User: My target is a DUF4304 domain-containing protein from Streptosporangiales, and the site spans several strands and loops. The binder is a nanobody, numbered sequentially.

Target: MATAQETFRQMLRDDFAPALRELGLVGSGPLYRLPHDRHWALLGFQKSAFSTRELVSFTVNLSVVPKERERSVRGLPFRPAASTFYGLSMWHSRIGRLLPGGHDHWWDVGTAPDPAVVDQVLDGVRDFALPAMRRQLDRH

Starting nanobody: QLQLVESGGGLVQAGGSLRLSCTASGSIFQGGWFRQGPGKEREFVAYINVRTGSTYYADSVKGRFTISRDNAKNTLYLQMNSLKSEDTAVYYCAALSVYNDKVPVWGKGTRVTVSS

Here is the predicted structure of the unmutated complex.
Amino acid sequence: MATAQETFRQMLRDDFAPALRELGLVGSGPLYRLPHDRHWALLGFQKSAFSTRELVSFTVNLSVVPKERERSVRGLPFRPAASTFYGLSMWHSRIGRLLPGGHDHWWDVGTAPDPAVVDQVLDGVRDFALPAMRRQLDRH
Amino acid sequence: QLQLVESGGGLVQAGGSLRLSCTASGSIFQGGWFRQGPGKEREFVAYINVRTGSTYYADSVKGRFTISRDNAKNTLYLQMNSLKSEDTAVYYCAALSVYNDKVPVWGKGTRVTVSS
Repeated sequence: MATAQETFRQMLRDDFAPALRELGLVGSGPLYRLPHDRHWALLGFQKSAFSTRELVSFTVNLSVVPKERERSVRGLPFRPAASTFYGLSMWHSRIGRLLPGGHDHWWDVGTAPDPAVVDQVLDGVRDFALPAMRRQLDRH
Repeated sequence: QLQLVESGGGLVQAGGSLRLSCTASGSIFQGGWFRQGPGKEREFVAYINVRTGSTYYADSVKGRFTISRDNAKNTLYLQMNSLKSEDTAVYYCAALSVYNDKVPVWGKGTRVTVSS
């Protein structure tokens, strides 16, 4: 009997990862990037702190961060996480602010895979999130 | 700082009903109920996504318990019907604030005792 946590991991592996890679993103699990020479353009899945054995709730975070931070004085790479807000990031948004309706949006998944949730998220990424990220990259 | 206050717990006979309330001091977007029975780990009971209206329940309470929300009062409810002795527990409300979605806030709990 799969938990909601196991179901979400299965959806990431089997549904989201291949589809996001078809859309031009690189990554695995909950963190993806749109390749760019001068910026980190990141897409990340964030699980709600309410997630349990019976329920995973999640959203998608987006950010564009200049890569020049990777060249810290100490020589260690700066590696932004998708759920992390950086004070000097050029742009940060949650996918819900980009969807029709314009407000925060979280998807809920129980103990069985939910193709409607997969479709809604991928449609949101393809039609709204990626275009918004590309506009930010083009402005810089 | 978000605060949650539960009320409505008490002693009830098996087969009876009880409604728990959880009043939040500010705006929330996800809320739920958890419970901890004697000698047991805290377990999930019910969840509501405030924006979409989606609800989820633990299998042990499906069909007997209903979570709901009153937006005007910033209050979550748990209607508990057909109560069983196994439902005896301290019930905790938990919620995520619109201002901090990384760490849930928990109430202090309200005790429900179901007698035979």

Model: The structures and the effects of every edit are computed predictions, not measurements. At the start, binder Q30, F34, Y47, A94 and L96 surround target F50, while binder Y47, N49 and Y56 hydrogen-bond to target D108.

User: The first trial is S54N. Binder S54 only grazes target D108. Estimate whether this improves, impairs or maintains binding.

Model: It likely improves binding. N54 hydrogen-bonds to target D108, probably because the longer amide reaches the carboxylate more easily. S54N joins the parent sequence, the best design so far, on which each trial builds.

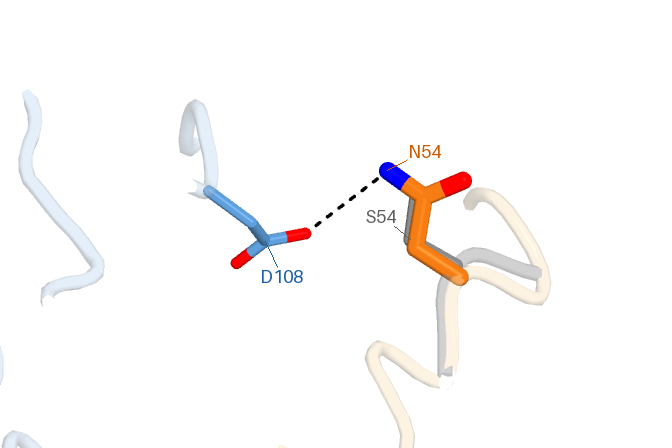
S54N beside target D108, with the old side chain gray, the new one orange and target residues blue. Only one of the repeated predictions is pictured each time, with dashes for its possible hydrogen bonds; the discussion ignores those that don't recur across predictions.

User: Binder V103 has no steady contact, and P104 rests on target A49. Does V103T/P104L improve binding?

Model: Yes, the predicted gain is large, and both edits are kept. T103 brushes target A49, while L104 lies against target A49 and F50. Extra hydrophobic burial is a plausible reason, though neither edit is tested alone.

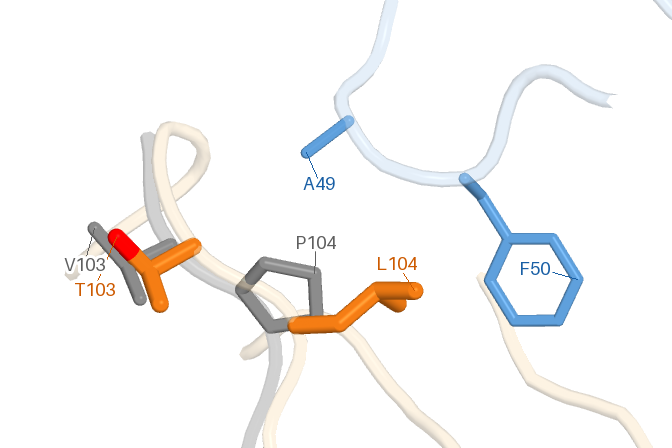
V103T/P104L with target A49 and F50.

User: Binder Y99 has no steady contact, and K102 sits near target R94, another positive charge. Should I expect Y99S/K102D to leave binding intact?

Model: Expect a change for the worse, so the parent sequence stays. S99 finds no partner, and D102 only skims target Q46 and A49. Removing a like-charge pairing looks helpful, so these contacts don't explain the loss.

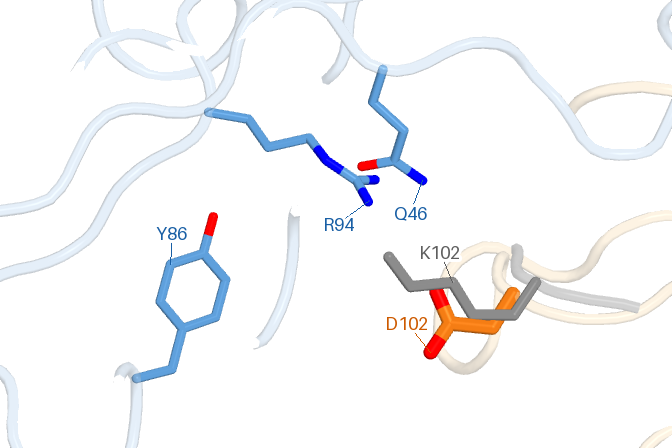
K102D with target Q46, Y86 and R94.

User: Binder N100 makes no lasting contact. Does the N100D variant bind less well than the parent sequence?

Model: No, it is predicted to bind about as well. D100 also stays clear of the target, which may be why its charge is tolerated. The edit is not kept.

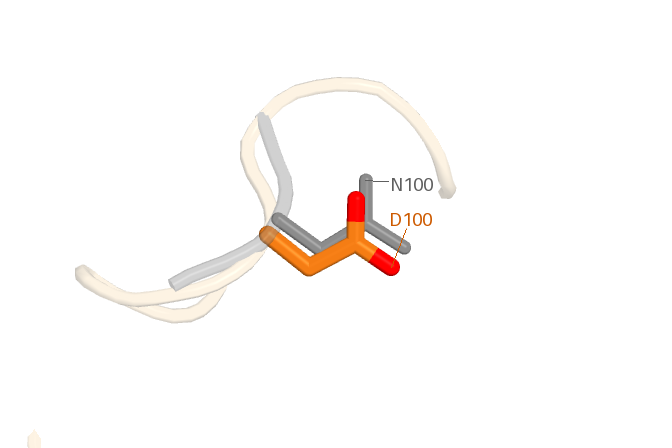
N100D, with no target residue close enough to draw.

User: Binder L96 touches target A49, and K102 neighbors target R94. Will the target be bound less tightly after L96V/K102D?

Model: Yes, far less tightly in the prediction, so both are dropped. V96 only grazes target S48 and F50, and D102 skims target Q46 and A49. Binder F44 gains target F50, while binder R51 loses target H103. Both variants containing K102D have lost ground, which casts suspicion on that edit.

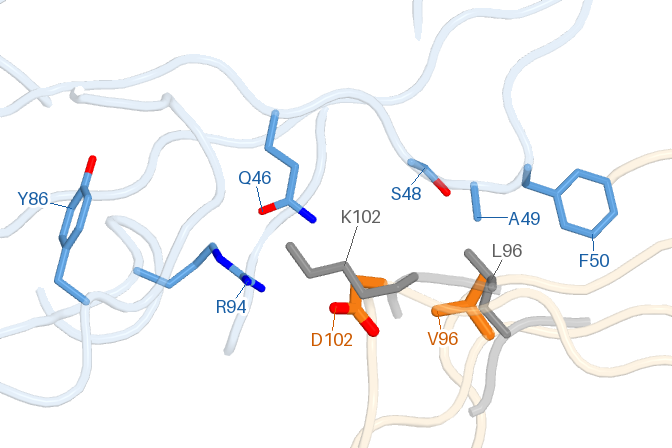
L96V/K102D with target Q46, S48, A49, F50, Y86 and R94.

User: Binder N49 hydrogen-bonds to target D108 and the backbone of target W106. Does N49W compromise binding?

Model: Yes, predicted binding suffers badly, and N49 stays. The variant cannot be placed reliably, so its contacts are unknown. A bulky indole probably neither fits here nor replaces the amide's hydrogen bonds.

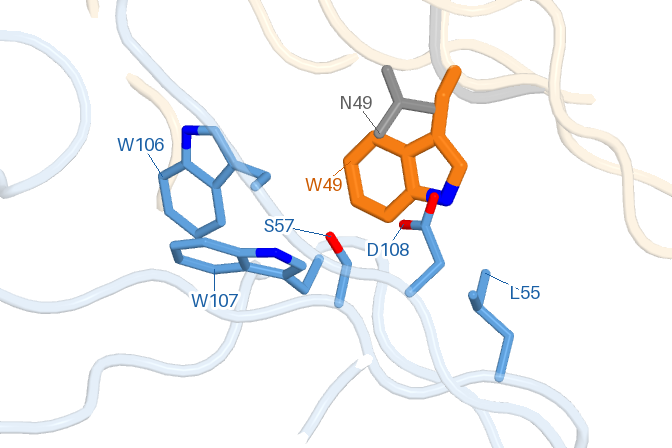
N49W laid onto the earlier design's pose, with target L55, S57, W106, W107 and D108.

User: Binder N100 has no steady partner, and K102 lies near target R94. What is your estimate for N100D/K102D?

Model: It likely impairs binding greatly and is discarded. D100 has no steady contact, and D102 again brushes target Q46 and A49. Since N100D alone is neutral, K102D is implicated. Three consecutive aspartates, counting binder D101, might also unsettle the loop.

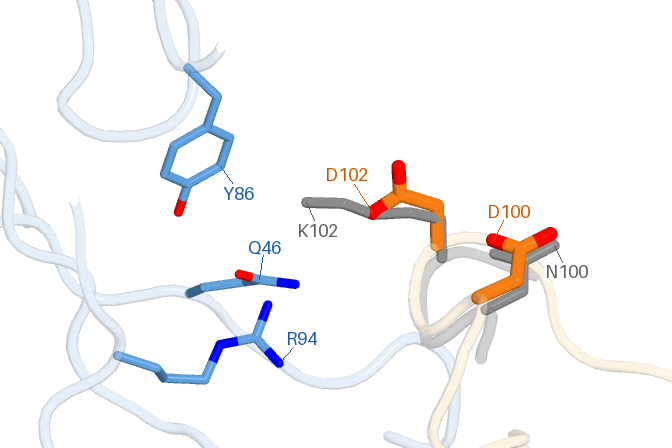
N100D/K102D with target Q46, Y86 and R94.

User: Binder R51 leans on target H103, and binder T103 grazes target A49. Does R51G/T103I improve binding?

Model: No, predicted binding is much worse, so the parent sequence stands. Neither new residue holds a target contact, although binder Q30 and L96 gain packing against target F50. Either edit could be responsible.

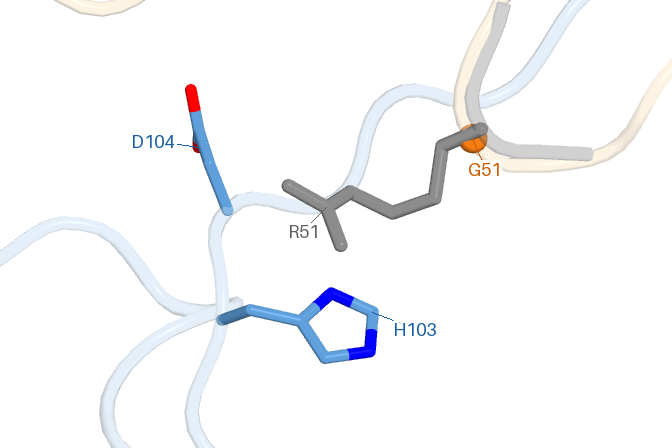
R51G with target H103 and D104.

User: Binder G31 lightly touches target F50, and K102 is near target R94. Should I expect G31A/K102S to change binding?

Model: Yes, expect it to worsen, and neither edit is kept. A31 still just brushes target F50, and S102 grazes target A49. Every replacement of K102 has accompanied a loss, suggesting the lysine itself is useful, though G31A may contribute here.

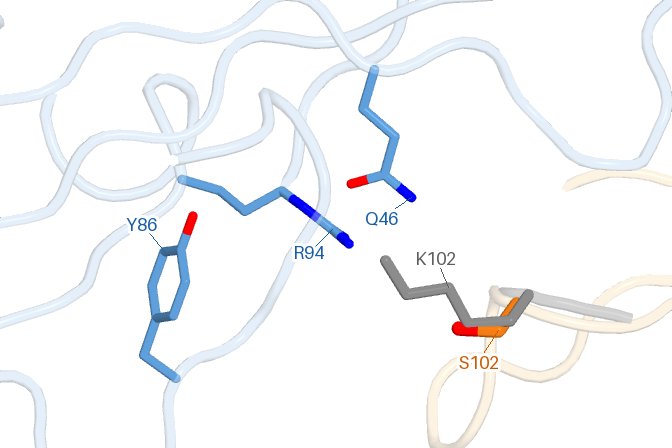
K102S with target Q46, Y86 and R94.

User: Binder F29 rests against target W106, and R51 against target H103. Does the F29L/R51G variant bind less well?

Model: No, about equally well as modelled, so the parent sequence is unchanged. L29 contacts target D104 and W106, while G51 has no partner. Binder Y47 gains a hydrogen bond to target S57, and binder L96 loses target A49. Either R51 is dispensable or F29L compensates.

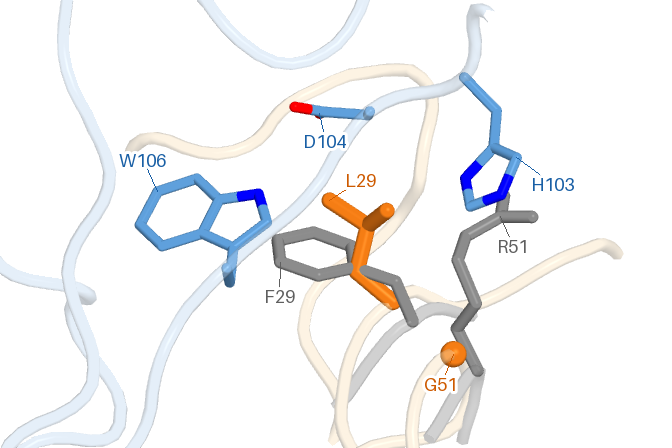
F29L/R51G with target H103, D104 and W106.

User: Binder L104 nestles against target A49 and F50. Will the target be bound less tightly after L104Q?

Model: Yes, much less tightly by prediction, so leucine stays. Q104 keeps both contacts and even hydrogen-bonds to the backbone of target A49. Burying a polar amide probably costs more than that bond repays.

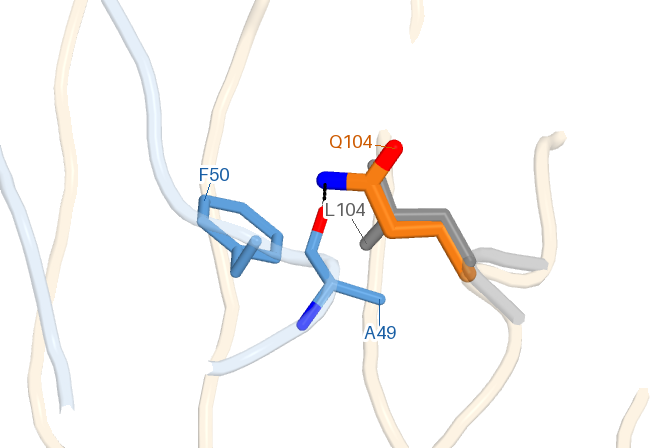
L104Q with target A49 and F50.

User: Binder R51 touches target H103, and L104 touches target A49 and F50. Does R51I/L104I compromise binding?

Model: Yes, the computed loss is large, and both are dropped. I51 has no steady contact, while I104 keeps both partners. Binder Q30 and L96 gain target F50, but binder F34 loses target T52. Isoleucine's branching near the backbone may fit poorly at 104, though R51I could share the blame.

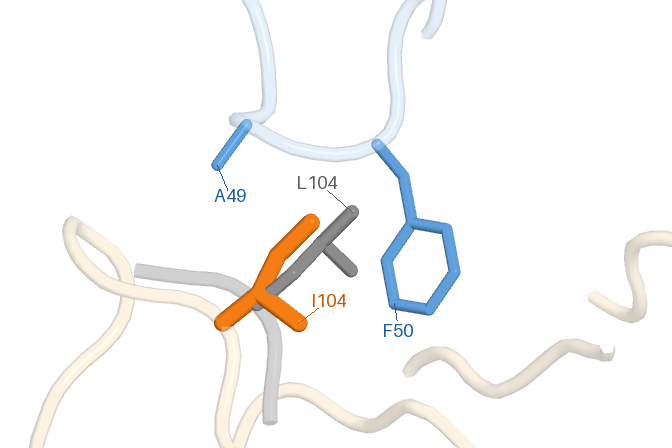
L104I with target A49 and F50.

User: Binder L96 contacts target A49, while Y99 has no steady partner. Estimate the effect of L96V/Y99S.

Model: It likely improves binding, and both edits enter the parent sequence. V96 sits against target A49 and F50, while S99 remains free. Binder Q30 gains packing with target F50 and S57, and binder F29 with target D104, though binder R51 and A94 lose theirs. The smaller valine may let its neighbors settle closer, but neither edit is isolated. Each lost ground when paired with K102D, which further implicates that substitution.

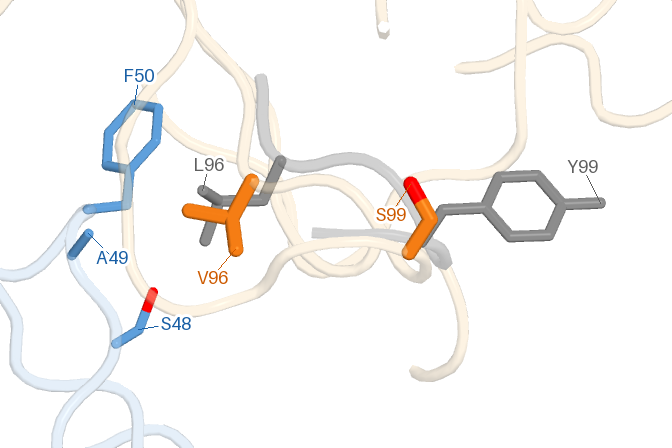
L96V/Y99S with target S48, A49 and F50.

User: Binder L104 still lies on target A49 and F50. Does L104Y improve binding?

Model: No, it makes predicted binding far worse and is discarded. Y104 keeps both partners, but binder F44 loses target F50 and L55, and binder Q30 loses packing with target S57, even as binder A94 regains target F50. The larger ring may crowd this cluster.

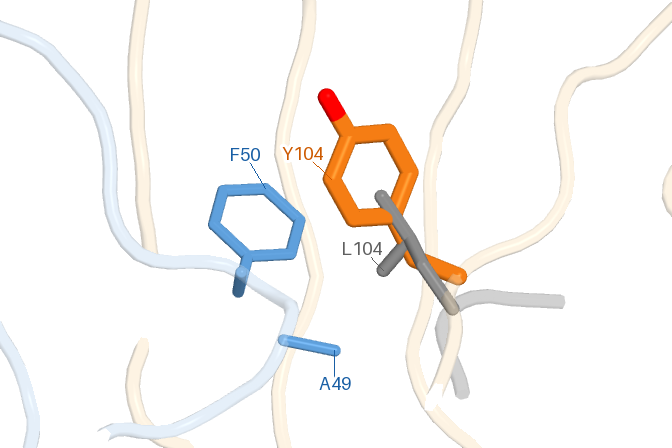
L104Y with target A49 and F50.

User: Binder F29 contacts target D104 and W106, while R51 now only grazes target H103 and D104. Should I expect F29I/R51G to leave binding intact?

Model: Yes, expect little change, so the parent sequence stays. I29 keeps only target W106, and G51 has no steady contact. This suggests that an aliphatic side chain suffices at 29 and that R51 adds little, making T103I the likelier cause of the R51G/T103I loss.

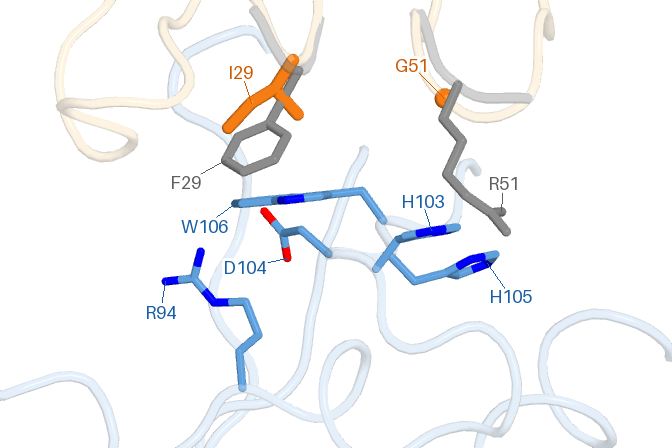
F29I/R51G with target R94, H103, D104, H105 and W106.

User: Which design is best overall?

Model: The one carrying S54N/L96V/Y99S/V103T/P104L. It is predicted to bind far better than the start, with a confidently modelled interface.

Final nanobody: QLQLVESGGGLVQAGGSLRLSCTASGSIFQGGWFRQGPGKEREFVAYINVRTGNTYYADSVKGRFTISRDNAKNTLYLQMNSLKSEDTAVYYCAAVSVSNDKTLVWGKGTRVTVSS

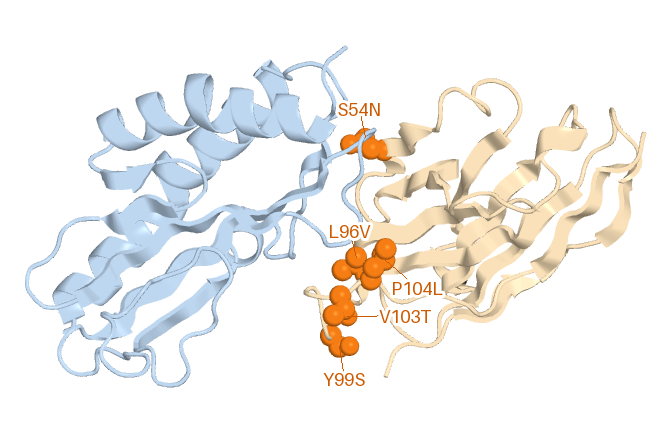
The final complex, with the target pale blue, the binder pale orange and side chains that differ from the start as orange spheres.

User: What does this target want from a binder?

Model: The predictions favor a snug, largely hydrophobic enclosure for target F50, formed by binder F34, F44, Y47, V96 and L104, with the last two also covering target A49. Binder Y56 lies across target L55 and D108 to G110, and a hydrophobic residue at binder position 29 meets target W106.

They also favor well-placed polar groups. Binder Y47, N49 and N54 hydrogen-bond to target D108, and binder Q30 to target S48 and S57. Binder D101 hydrogen-bonds to target Q46 and forms a salt bridge with target R94. Lysine is favored at binder position 102, where it finally hydrogen-bonds to the backbone of target S83.

Binder positions 51, 99 and 100 appear more forgiving. The predictions argue against tryptophan at 49, glutamine or tyrosine at 104, aspartate at 102 and, less certainly, serine at 102 or isoleucine at 103 or 104.